Student: The target is the sugar-specific transcriptional regulator TrmB from Haloferacales: MVTTHADAANTPDAAAAEVDAETPMTQLPDGVSSPRAKLVYLYLATHGAVCEDALCDGLSMKRISLYSILKTLREAGHVEKLDGRYALV

The starting nanobody, our first template, is: EVKLVESGGGLVQPGGSLRLSCAASGFRVTDYRNAWYRQTPGKQRDLVADIGLGGNLGYGDSVKGRFTISRDNTKNTVYLQMNSLKPEDTAVYYCTALEIISVLEMKGKKSWGQGTQVTVSS

The predicted pose of the binder on its target:
Amino acid sequence: MVTTHADAANTPDAAAAEVDAETPMTQLPDGVSSPRAKLVYLYLATHGAVCEDALCDGLSMKRISLYSILKTLREAGHVEKLDGRYALV
Amino acid sequence: EVKLVESGGGLVQPGGSLRLSCAASGFRVTDYRNAWYRQTPGKQRDLVADIGLGGNLGYGDSVKGRFTISRDNTKNTVYLQMNSLKPEDTAVYYCTALEIISVLEMKGKKSWGQGTQVTVSS
């Protein structure tokens, strides 16, 4: 139970409020526009350059999911990896 | 609009200290992610130290325990205190500020200073 909350008044497991998403963040695609990618972006903005372990712990995210998100963000030019740390470009 | 001016570089012997200053104008340093990068000719640049929007401090492994990043809001200035300098620290040091324009669009704008040379040699 990482990032789940109700969006509808009487509905359990209601999706988190995002641009046009009505589902929990873990159910959305892991593309550049995904809620999880935005959370990684925001985390790096707030905390500065951090290693993968810090991102996993801080976002309570599975390592394989985080790796995929970081790869996508690096390929899109939003994130760089320098000396084992990830930072916004 | 956004302007960063580095100063405090120079020639110093190994084991010496220098304090770099980065005077900012056109924005408040506390509203941006601030960082120091360095670059040696022919090498990729290093991220030396940074301050996140939340105030978290980060350091590259090669400078931990020797360098300290800080900022003075009243002077709108970011500093890099460099102690126990080594020849490997020789580089041009750049101050940067990253404005987060939109998290939803993942848009930011990074501004760079002109750089200040640090040379560590005996």
């Amino acid at each position: 139970m990482v990032t789940t909350h109700a969006d509808a008044a009487n509905t359990p497991d209601a999706a988190a409020a995002e641009v046009d998403a009505e589902t929990p963040m873990t159910q959305l695609p892991d593309g550049v526009s995904s809620p999880r990618a935005k959370l990684v972006y925001l985390y790096l903005a707030t905390h500065g350059a951090v290693c993968e372990d810090a991102l996993c712990d801080g976002l309570s995210m599975k390592r394989i999911s985080l790796y995929s998100i970081l790869k996508t963000l690096r390929e899109a030019g939003h994130v760089e990896k320098l000396d084992g740390r990830y930072a916004l470009v | 609009e956004v302007k960063l001016v580095e100063s405090g570089g120079g020639l110093v012997q190994p084991g010496g200290s220098l304090r770099l200053s980065c005077a900012a104008s056109g924005f408040r340093v506390t509203d941006y992610r601030n960082a120091w990068y360095r670059q040696t000719p022919g090498k990729q640049r290093d991220l030396v130290a940074d301050i996140g929007l939340g105030g978290n401090l980060g350091y590259g492994d090669s400078v931990k325990g020797r360098f300290t990043i800080s900022r003075d809001n009243t002077k709108n200035t970011v500093y890099l205190q460099m102690n126990s300098l080594k020849p490997e620290d020789t580089a041009v040091y750049y101050c940067t500020a990253l404005e987060i324009i939109s998290v939803l669009e993942m848009k930011g704008k990074k501004s760079w200073g002109q750089g200040t040379q640090v040379t560590v040699s005996s």

Tutor: All structures and binding changes here are computed predictions, not measurements.

Student: Met106 in the binder's CDR3 nestles among target Val32, Ala37, Lys38, Tyr41, Leu73 and His78, and its backbone hydrogen-bonds to His78. Does Met106Trp reduce binding?

Tutor: Yes, predicted binding falls sharply. The variant has no reliable pose, but the likely reason is that a pocket suited to a slim, flexible methionine cannot take a rigid double ring.

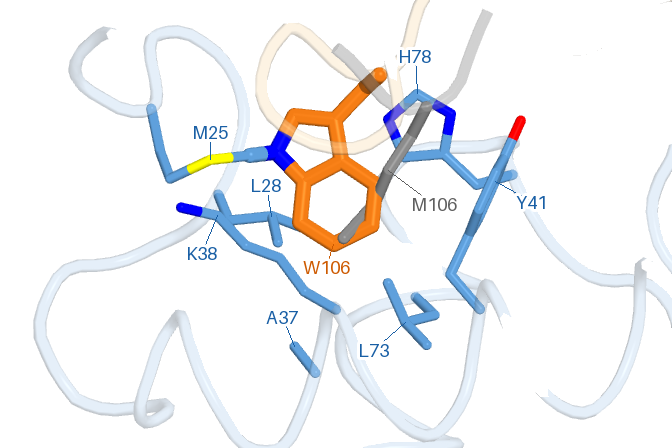
Met106Trp beside target Ala37, Lys38, Tyr41, Leu73 and His78, with the old side chain gray, the new one orange and target residues blue. The close-ups each come from a single predicted structure, whose polar contacts are dashed; the text follows the consensus of the predictions, so the two can differ.

Student: Lys110 in CDR3 hydrogen-bonds to the backbone of target Leu88 and rests against Val89. Does the Lys110Arg variant bind less well than the template?

Tutor: No, it is predicted to bind just as well, and the template stays. Arginine keeps the charge and the hydrogen bond, which may matter more than the lost Val89 contact. Elsewhere, binder Arg33 replaces Leu53 against target Ala45, and binder Asn56 leaves target His47.

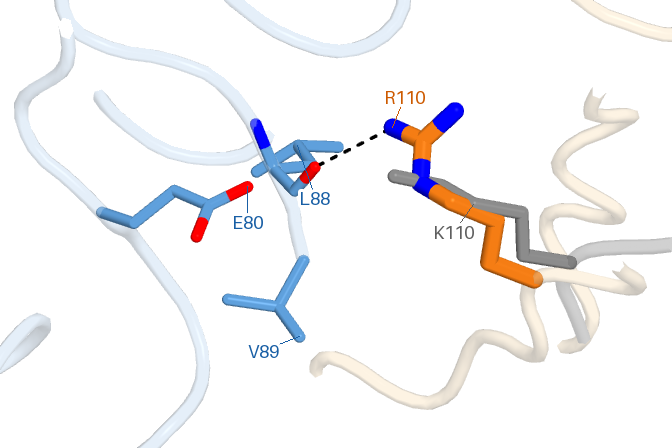
Lys110Arg with target Glu80, Leu88 and Val89.

Student: Thr30 in CDR1 makes no lasting contact with the target. Does Thr30Ser leave binding unchanged?

Tutor: Yes, modelled binding is about the same. Serine makes no steady contact either, so the missing methyl group probably matters little. The template keeps threonine.

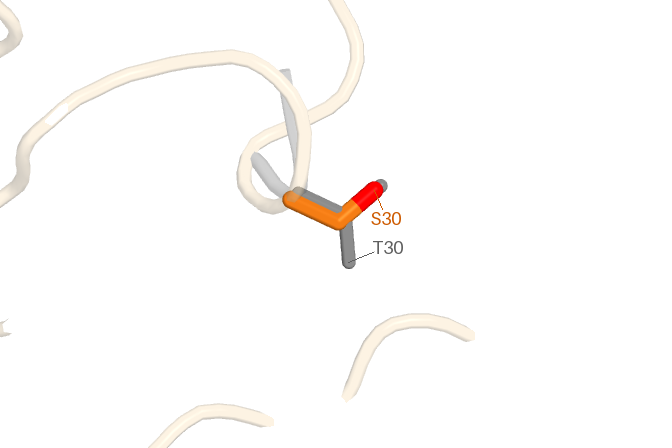
Thr30Ser, with no target residue close enough to draw.

Student: In CDR2, Asn56 touches target His47 and the Tyr59 backbone bonds to target Arg85. Ile100 in CDR3 lies against target Tyr41 and Ala45. Does Asn56Tyr/Tyr59Trp/Ile100Lys reduce binding?

Tutor: Yes, it reduces predicted binding and leaves the pose uncertain. A charged lysine on a hydrophobic patch could be costly, but this variant cannot separate the three changes.

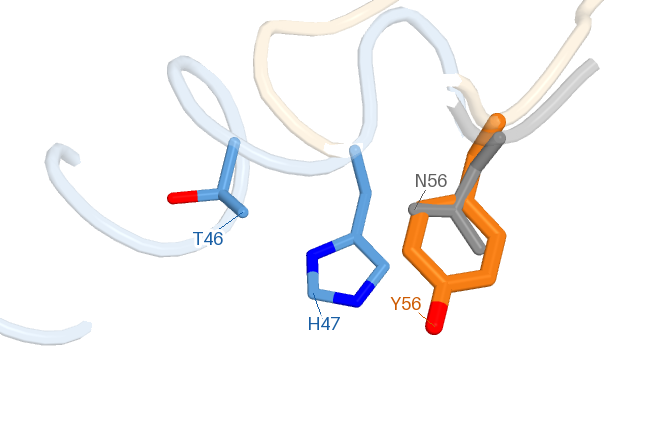
Asn56Tyr with target Thr46 and His47.

Student: In CDR2, Gly52 grazes target Ala45 through Gly48, and Gly55 grazes target Thr46. Does Gly52His/Gly55Asn/Tyr59Glu, which also alters the partner of target Arg85, bind less well than the template?

Tutor: Yes, far less well in the prediction, with no dependable pose. Larger side chains may crowd the loop where the glycines approach the target, though the glutamate could also contribute.

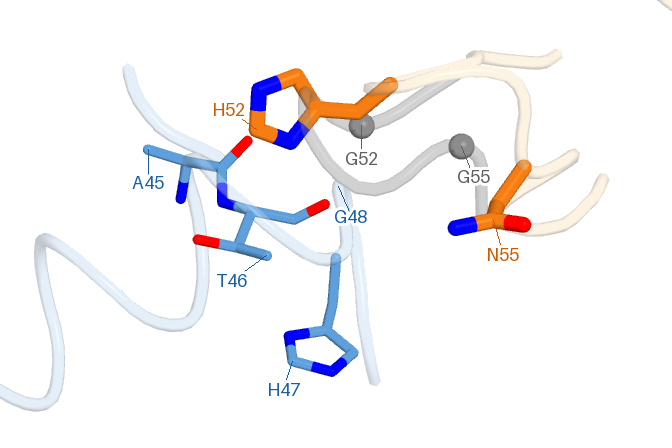
Gly52His and Gly55Asn laid onto the template's pose, near target Ala45, Thr46, His47 and Gly48.

Student: Back to binder Lys110, by target Leu88 and Val89. Does Lys110Asp leave binding unchanged?

Tutor: No, computed binding drops steeply, and the pose is unresolved. Aspartate is short and cannot donate the hydrogen bond that lysine and arginine can. Its negative charge may also be unwelcome near target Glu80.

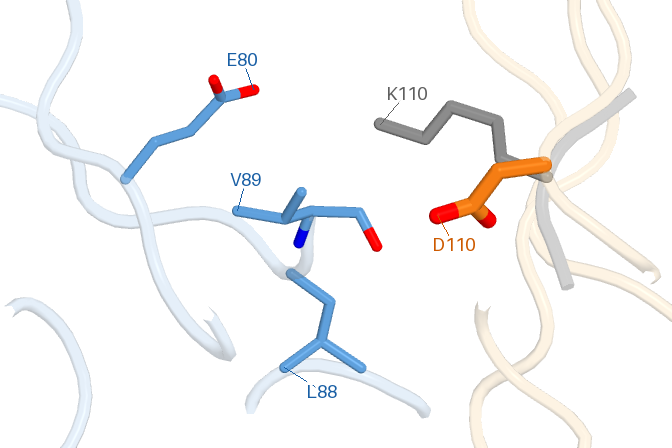
Lys110Asp laid onto the template's pose, near target Glu80, Leu88 and Val89.

Student: Leu104 in CDR3 leans on target Lys38. Does Leu104Val reduce binding?

Tutor: No, predicted binding holds. The shorter valine only brushes Lys38, while binder Arg45 gains a salt bridge to target Glu80. Close packing here seems dispensable, though the template retains leucine.

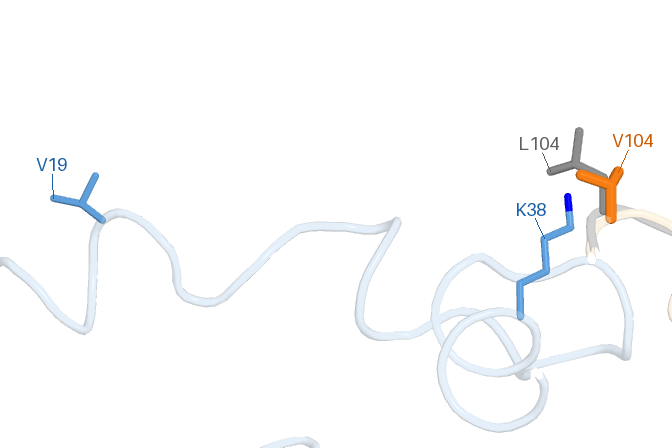
Leu104Val with target Val19 and Lys38.

Student: Binder Met106 occupies the pocket around target Tyr41 and Leu73. Does the Met106Val variant bind less well than the template?

Tutor: Yes, it is expected to bind less well, and no clear pose emerges. Short, branched valine probably underfills the pocket. Together with tryptophan, it suggests that shape matters here as well as hydrophobicity.

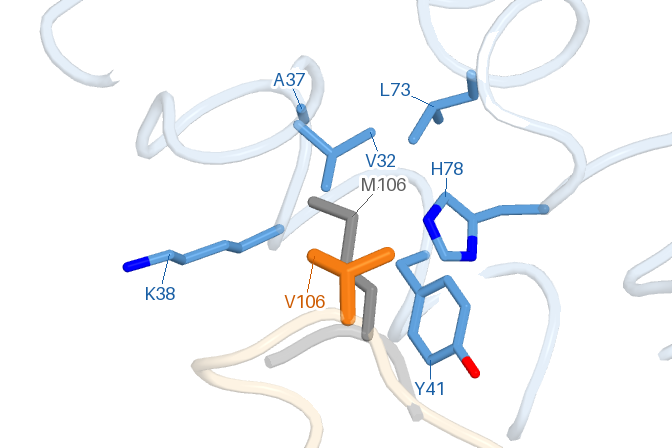
Met106Val with target Val32, Ala37, Lys38, Tyr41, Leu73 and His78.

Student: Binder Gly52 skims target Ala45 through Gly48, Gly58 in CDR2 skims target Arg85, and Gly108 in CDR3 skims target Tyr41. Does Gly52Ala/Gly58Asp/Gly108Met leave binding unchanged?

Tutor: No, predicted binding goes far down, without a trustworthy pose. These glycines may allow close approach or unusual backbone angles. This variant and the earlier one replacing Gly52 both fare badly, but neither isolates it.

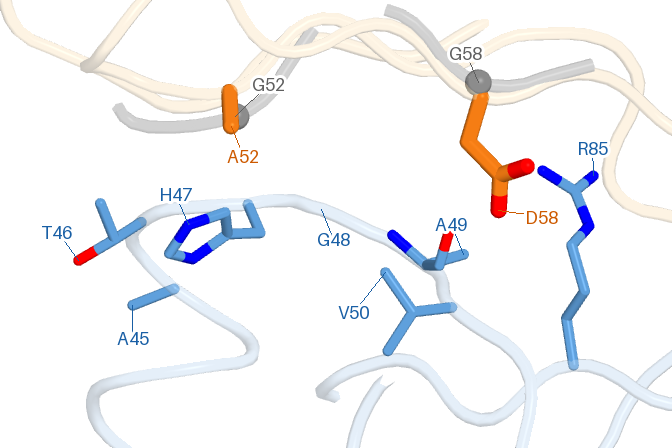
Gly52Ala and Gly58Asp laid onto the template's pose, near target Ala45 through Val50 and Arg85.

Student: Binder Asn56 touches target His47. Does Asn56Tyr alone reduce binding?

Tutor: No, it increases predicted binding, and this variant becomes the template. Tyrosine lies against both target Thr46 and His47, so its broad ring probably covers more surface. The earlier loss with Asn56Tyr/Tyr59Trp/Ile100Lys therefore likely involves one or both of the other changes.

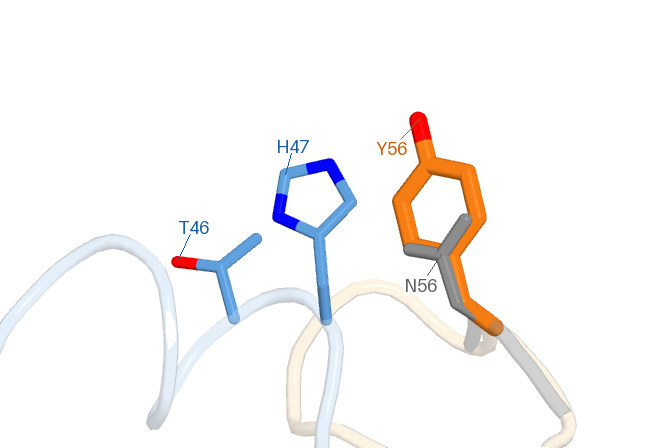
Asn56Tyr with target Thr46 and His47.

Student: In CDR1, Arg33 lightly touches target Leu44, Gly48, Ala49, Ala87 and Leu88, while Asn34 has no steady contact. Binder Gly108 is by target Tyr41. Does Arg33Ile/Asn34Met/Gly108Ser bind less well than the new template?

Tutor: Yes, it is modelled to bind far less well. With no reliable pose, the contacts cannot say why.

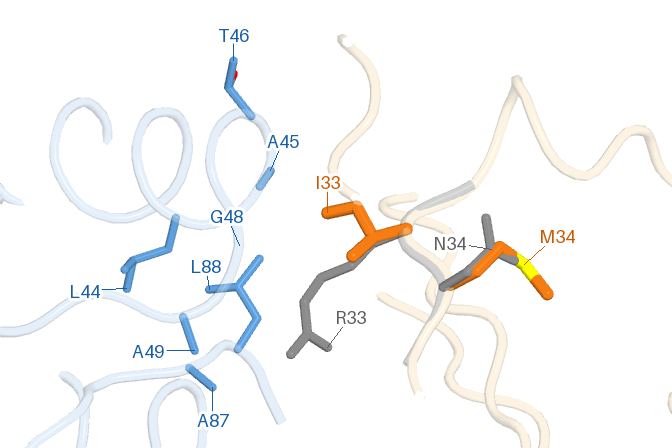
Arg33Ile and Asn34Met laid onto the template's pose, near target Leu44, Ala45, Gly48 and Leu88.

Student: Binder Gly54 in CDR2 bonds backbone to backbone with target Thr46. Does Arg33Gly/Gly54Pro/Tyr59Phe, which also replaces the loosely touching Arg33 and the partner of target Arg85, leave binding unchanged?

Tutor: No, computed binding falls a long way, and the pose shifts. Both hydrogen bonds vanish, Gly33 has no steady contact, and binder Leu53 and Leu104 lose target Ala45 and Lys38, respectively. Proline lacks a backbone NH and restricts the loop, making it a plausible but unproven cause.

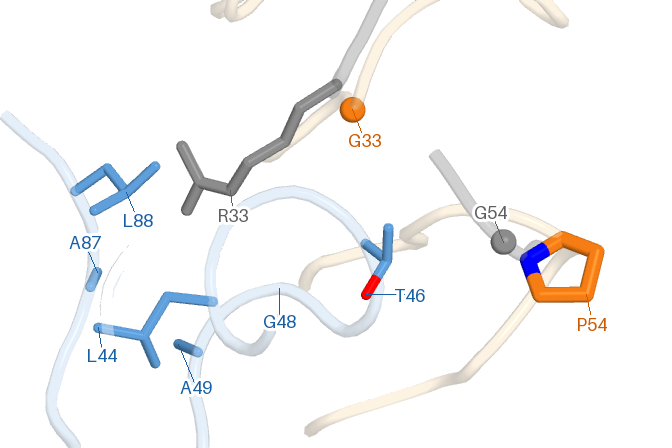
Arg33Gly and Gly54Pro with target Leu44, Thr46, Gly48 and Leu88.

Student: Binder Tyr56 covers target Thr46 and His47. Does Tyr56Gln reduce binding?

Tutor: Yes, predicted binding weakens, so tyrosine stays. Like asparagine, glutamine rests only against His47, supporting the idea that the ring's wider coverage helps.

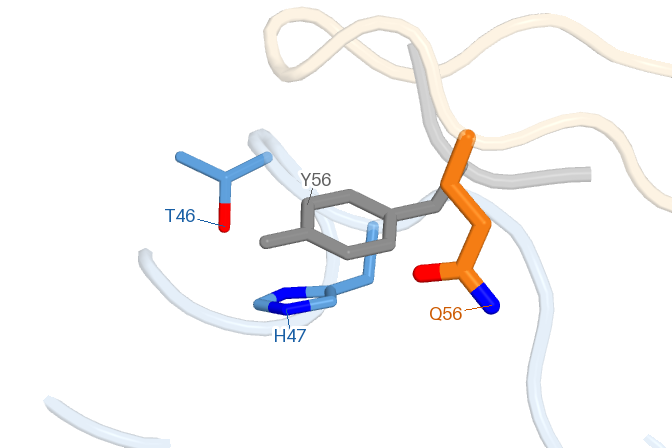
Tyr56Gln with target Thr46 and His47.

Student: Binder Arg33 grazes the patch around target Leu44, Gly108 brushes target Tyr41, and Lys110 bonds to target Leu88. Does Arg33Ile/Gly108Ser/Lys110Arg bind less well than the template?

Tutor: No, it is predicted to bind far better and becomes the template. Ile33 settles against target Ala45, Ser108 hydrogen-bonds to the backbone of target Val89, and Arg110 keeps the Leu88 bond. The gains apparently outweigh two lost framework contacts, binder Tyr37 with target Glu80 and binder Leu47 with target Leu82. Since Arg33Ile/Asn34Met/Gly108Ser shares two of these changes, Asn34Met becomes the main suspect there.

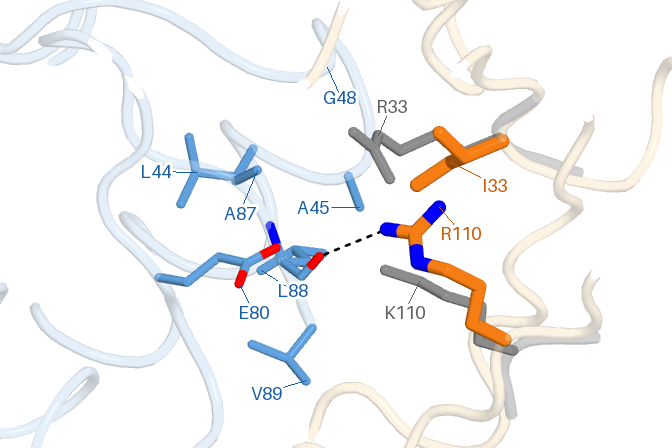
Arg33Ile and Lys110Arg with target Leu44, Ala45, Glu80, Leu88 and Val89.

Student: Lys107 in CDR3 only just reaches target Tyr41. Does Lys107Arg leave binding unchanged?

Tutor: Yes, expected binding is about the same, and lysine stays. Arginine has the same charge and equally faint contact, which probably explains it. Binder Val103 loses its contact with target Tyr41 at no evident cost.

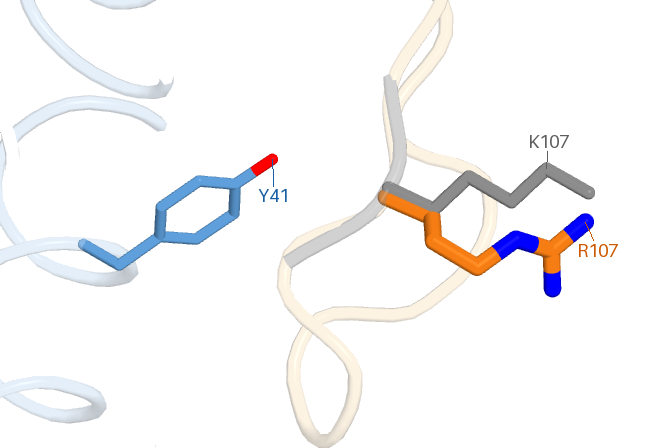
Lys107Arg with target Tyr41.

Student: Leu98 in CDR3 sits against target Leu88. Does Leu98Trp reduce binding?

Tutor: Yes, it greatly reduces predicted binding, and the pose becomes uncertain. Tryptophan is probably too bulky for the space where the two leucines meet.

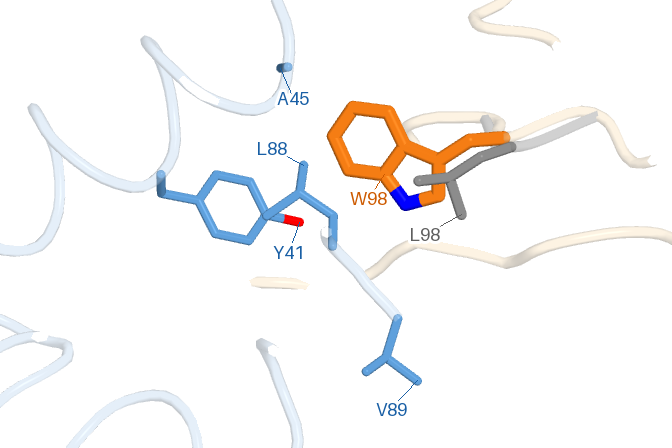
Leu98Trp laid onto the template's pose, near target Tyr41, Ala45, Leu88 and Val89.

Student: Binder Ser108 bonds to the backbone of target Val89. Does the Ser108Gly variant bind less well than the template?

Tutor: No, just as well in the prediction, and the template keeps serine. Glycine loses that bond and merely brushes target Tyr41, which binder Val103 no longer rests against. So the bond seems to add little. As Lys110Arg alone is neutral on the starting design, Arg33Ile is the likeliest source of their joint gain, although no variant isolates it.

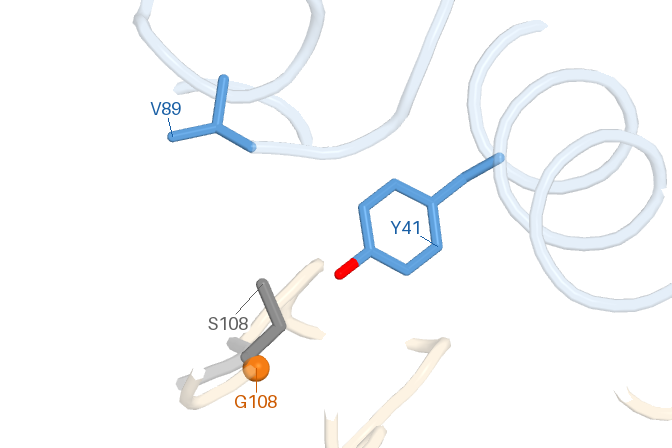
Ser108Gly with target Tyr41 and Val89.

Student: Which design comes out best?

Tutor: The one carrying Arg33Ile/Asn56Tyr/Gly108Ser/Lys110Arg, which has a confidently modelled interface and is predicted to bind far better than the start: EVKLVESGGGLVQPGGSLRLSCAASGFRVTDYINAWYRQTPGKQRDLVADIGLGGYLGYGDSVKGRFTISRDNTKNTVYLQMNSLKPEDTAVYYCTALEIISVLEMKSKRSWGQGTQVTVSS

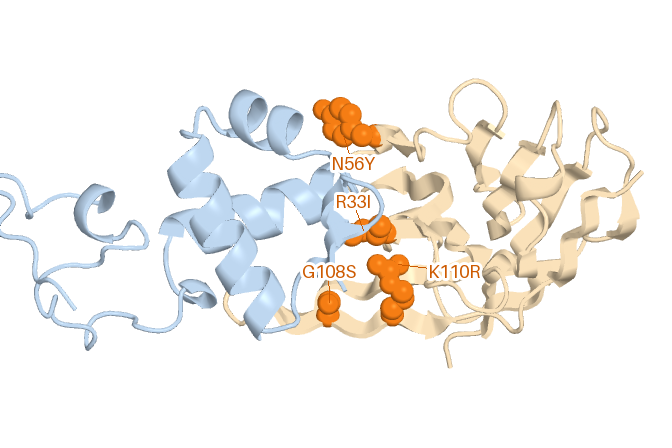
The final complex, with the target pale blue, the binder pale orange and side chains that differ from the start as orange spheres.

Student: What does this target want from a binder?

Tutor: The predictions favor hydrophobic side chains of fitting size: flexible Met106 in the pocket around target Tyr41, Leu98 against target Leu88, and probably Ile33 against target Ala45. Binder Ile100 and Val103 extend that packing along the target helix. They also favor tyrosine at binder position 56, over target Thr46 and His47, and a long, positive hydrogen-bond donor at 110. Binder Leu53, Gly54 and Tyr59 supply backbone hydrogen bonds that look worth preserving.

Binder positions 30, 104, 107 and 108 tolerate the conservative swaps tried. The predictions disfavor tryptophan at 98 or 106, valine at 106, glutamine at 56 and aspartate at 110. With less certainty, because the changes come in groups, they also argue against replacing the CDR2 glycines or Asn34, or putting lysine at 100.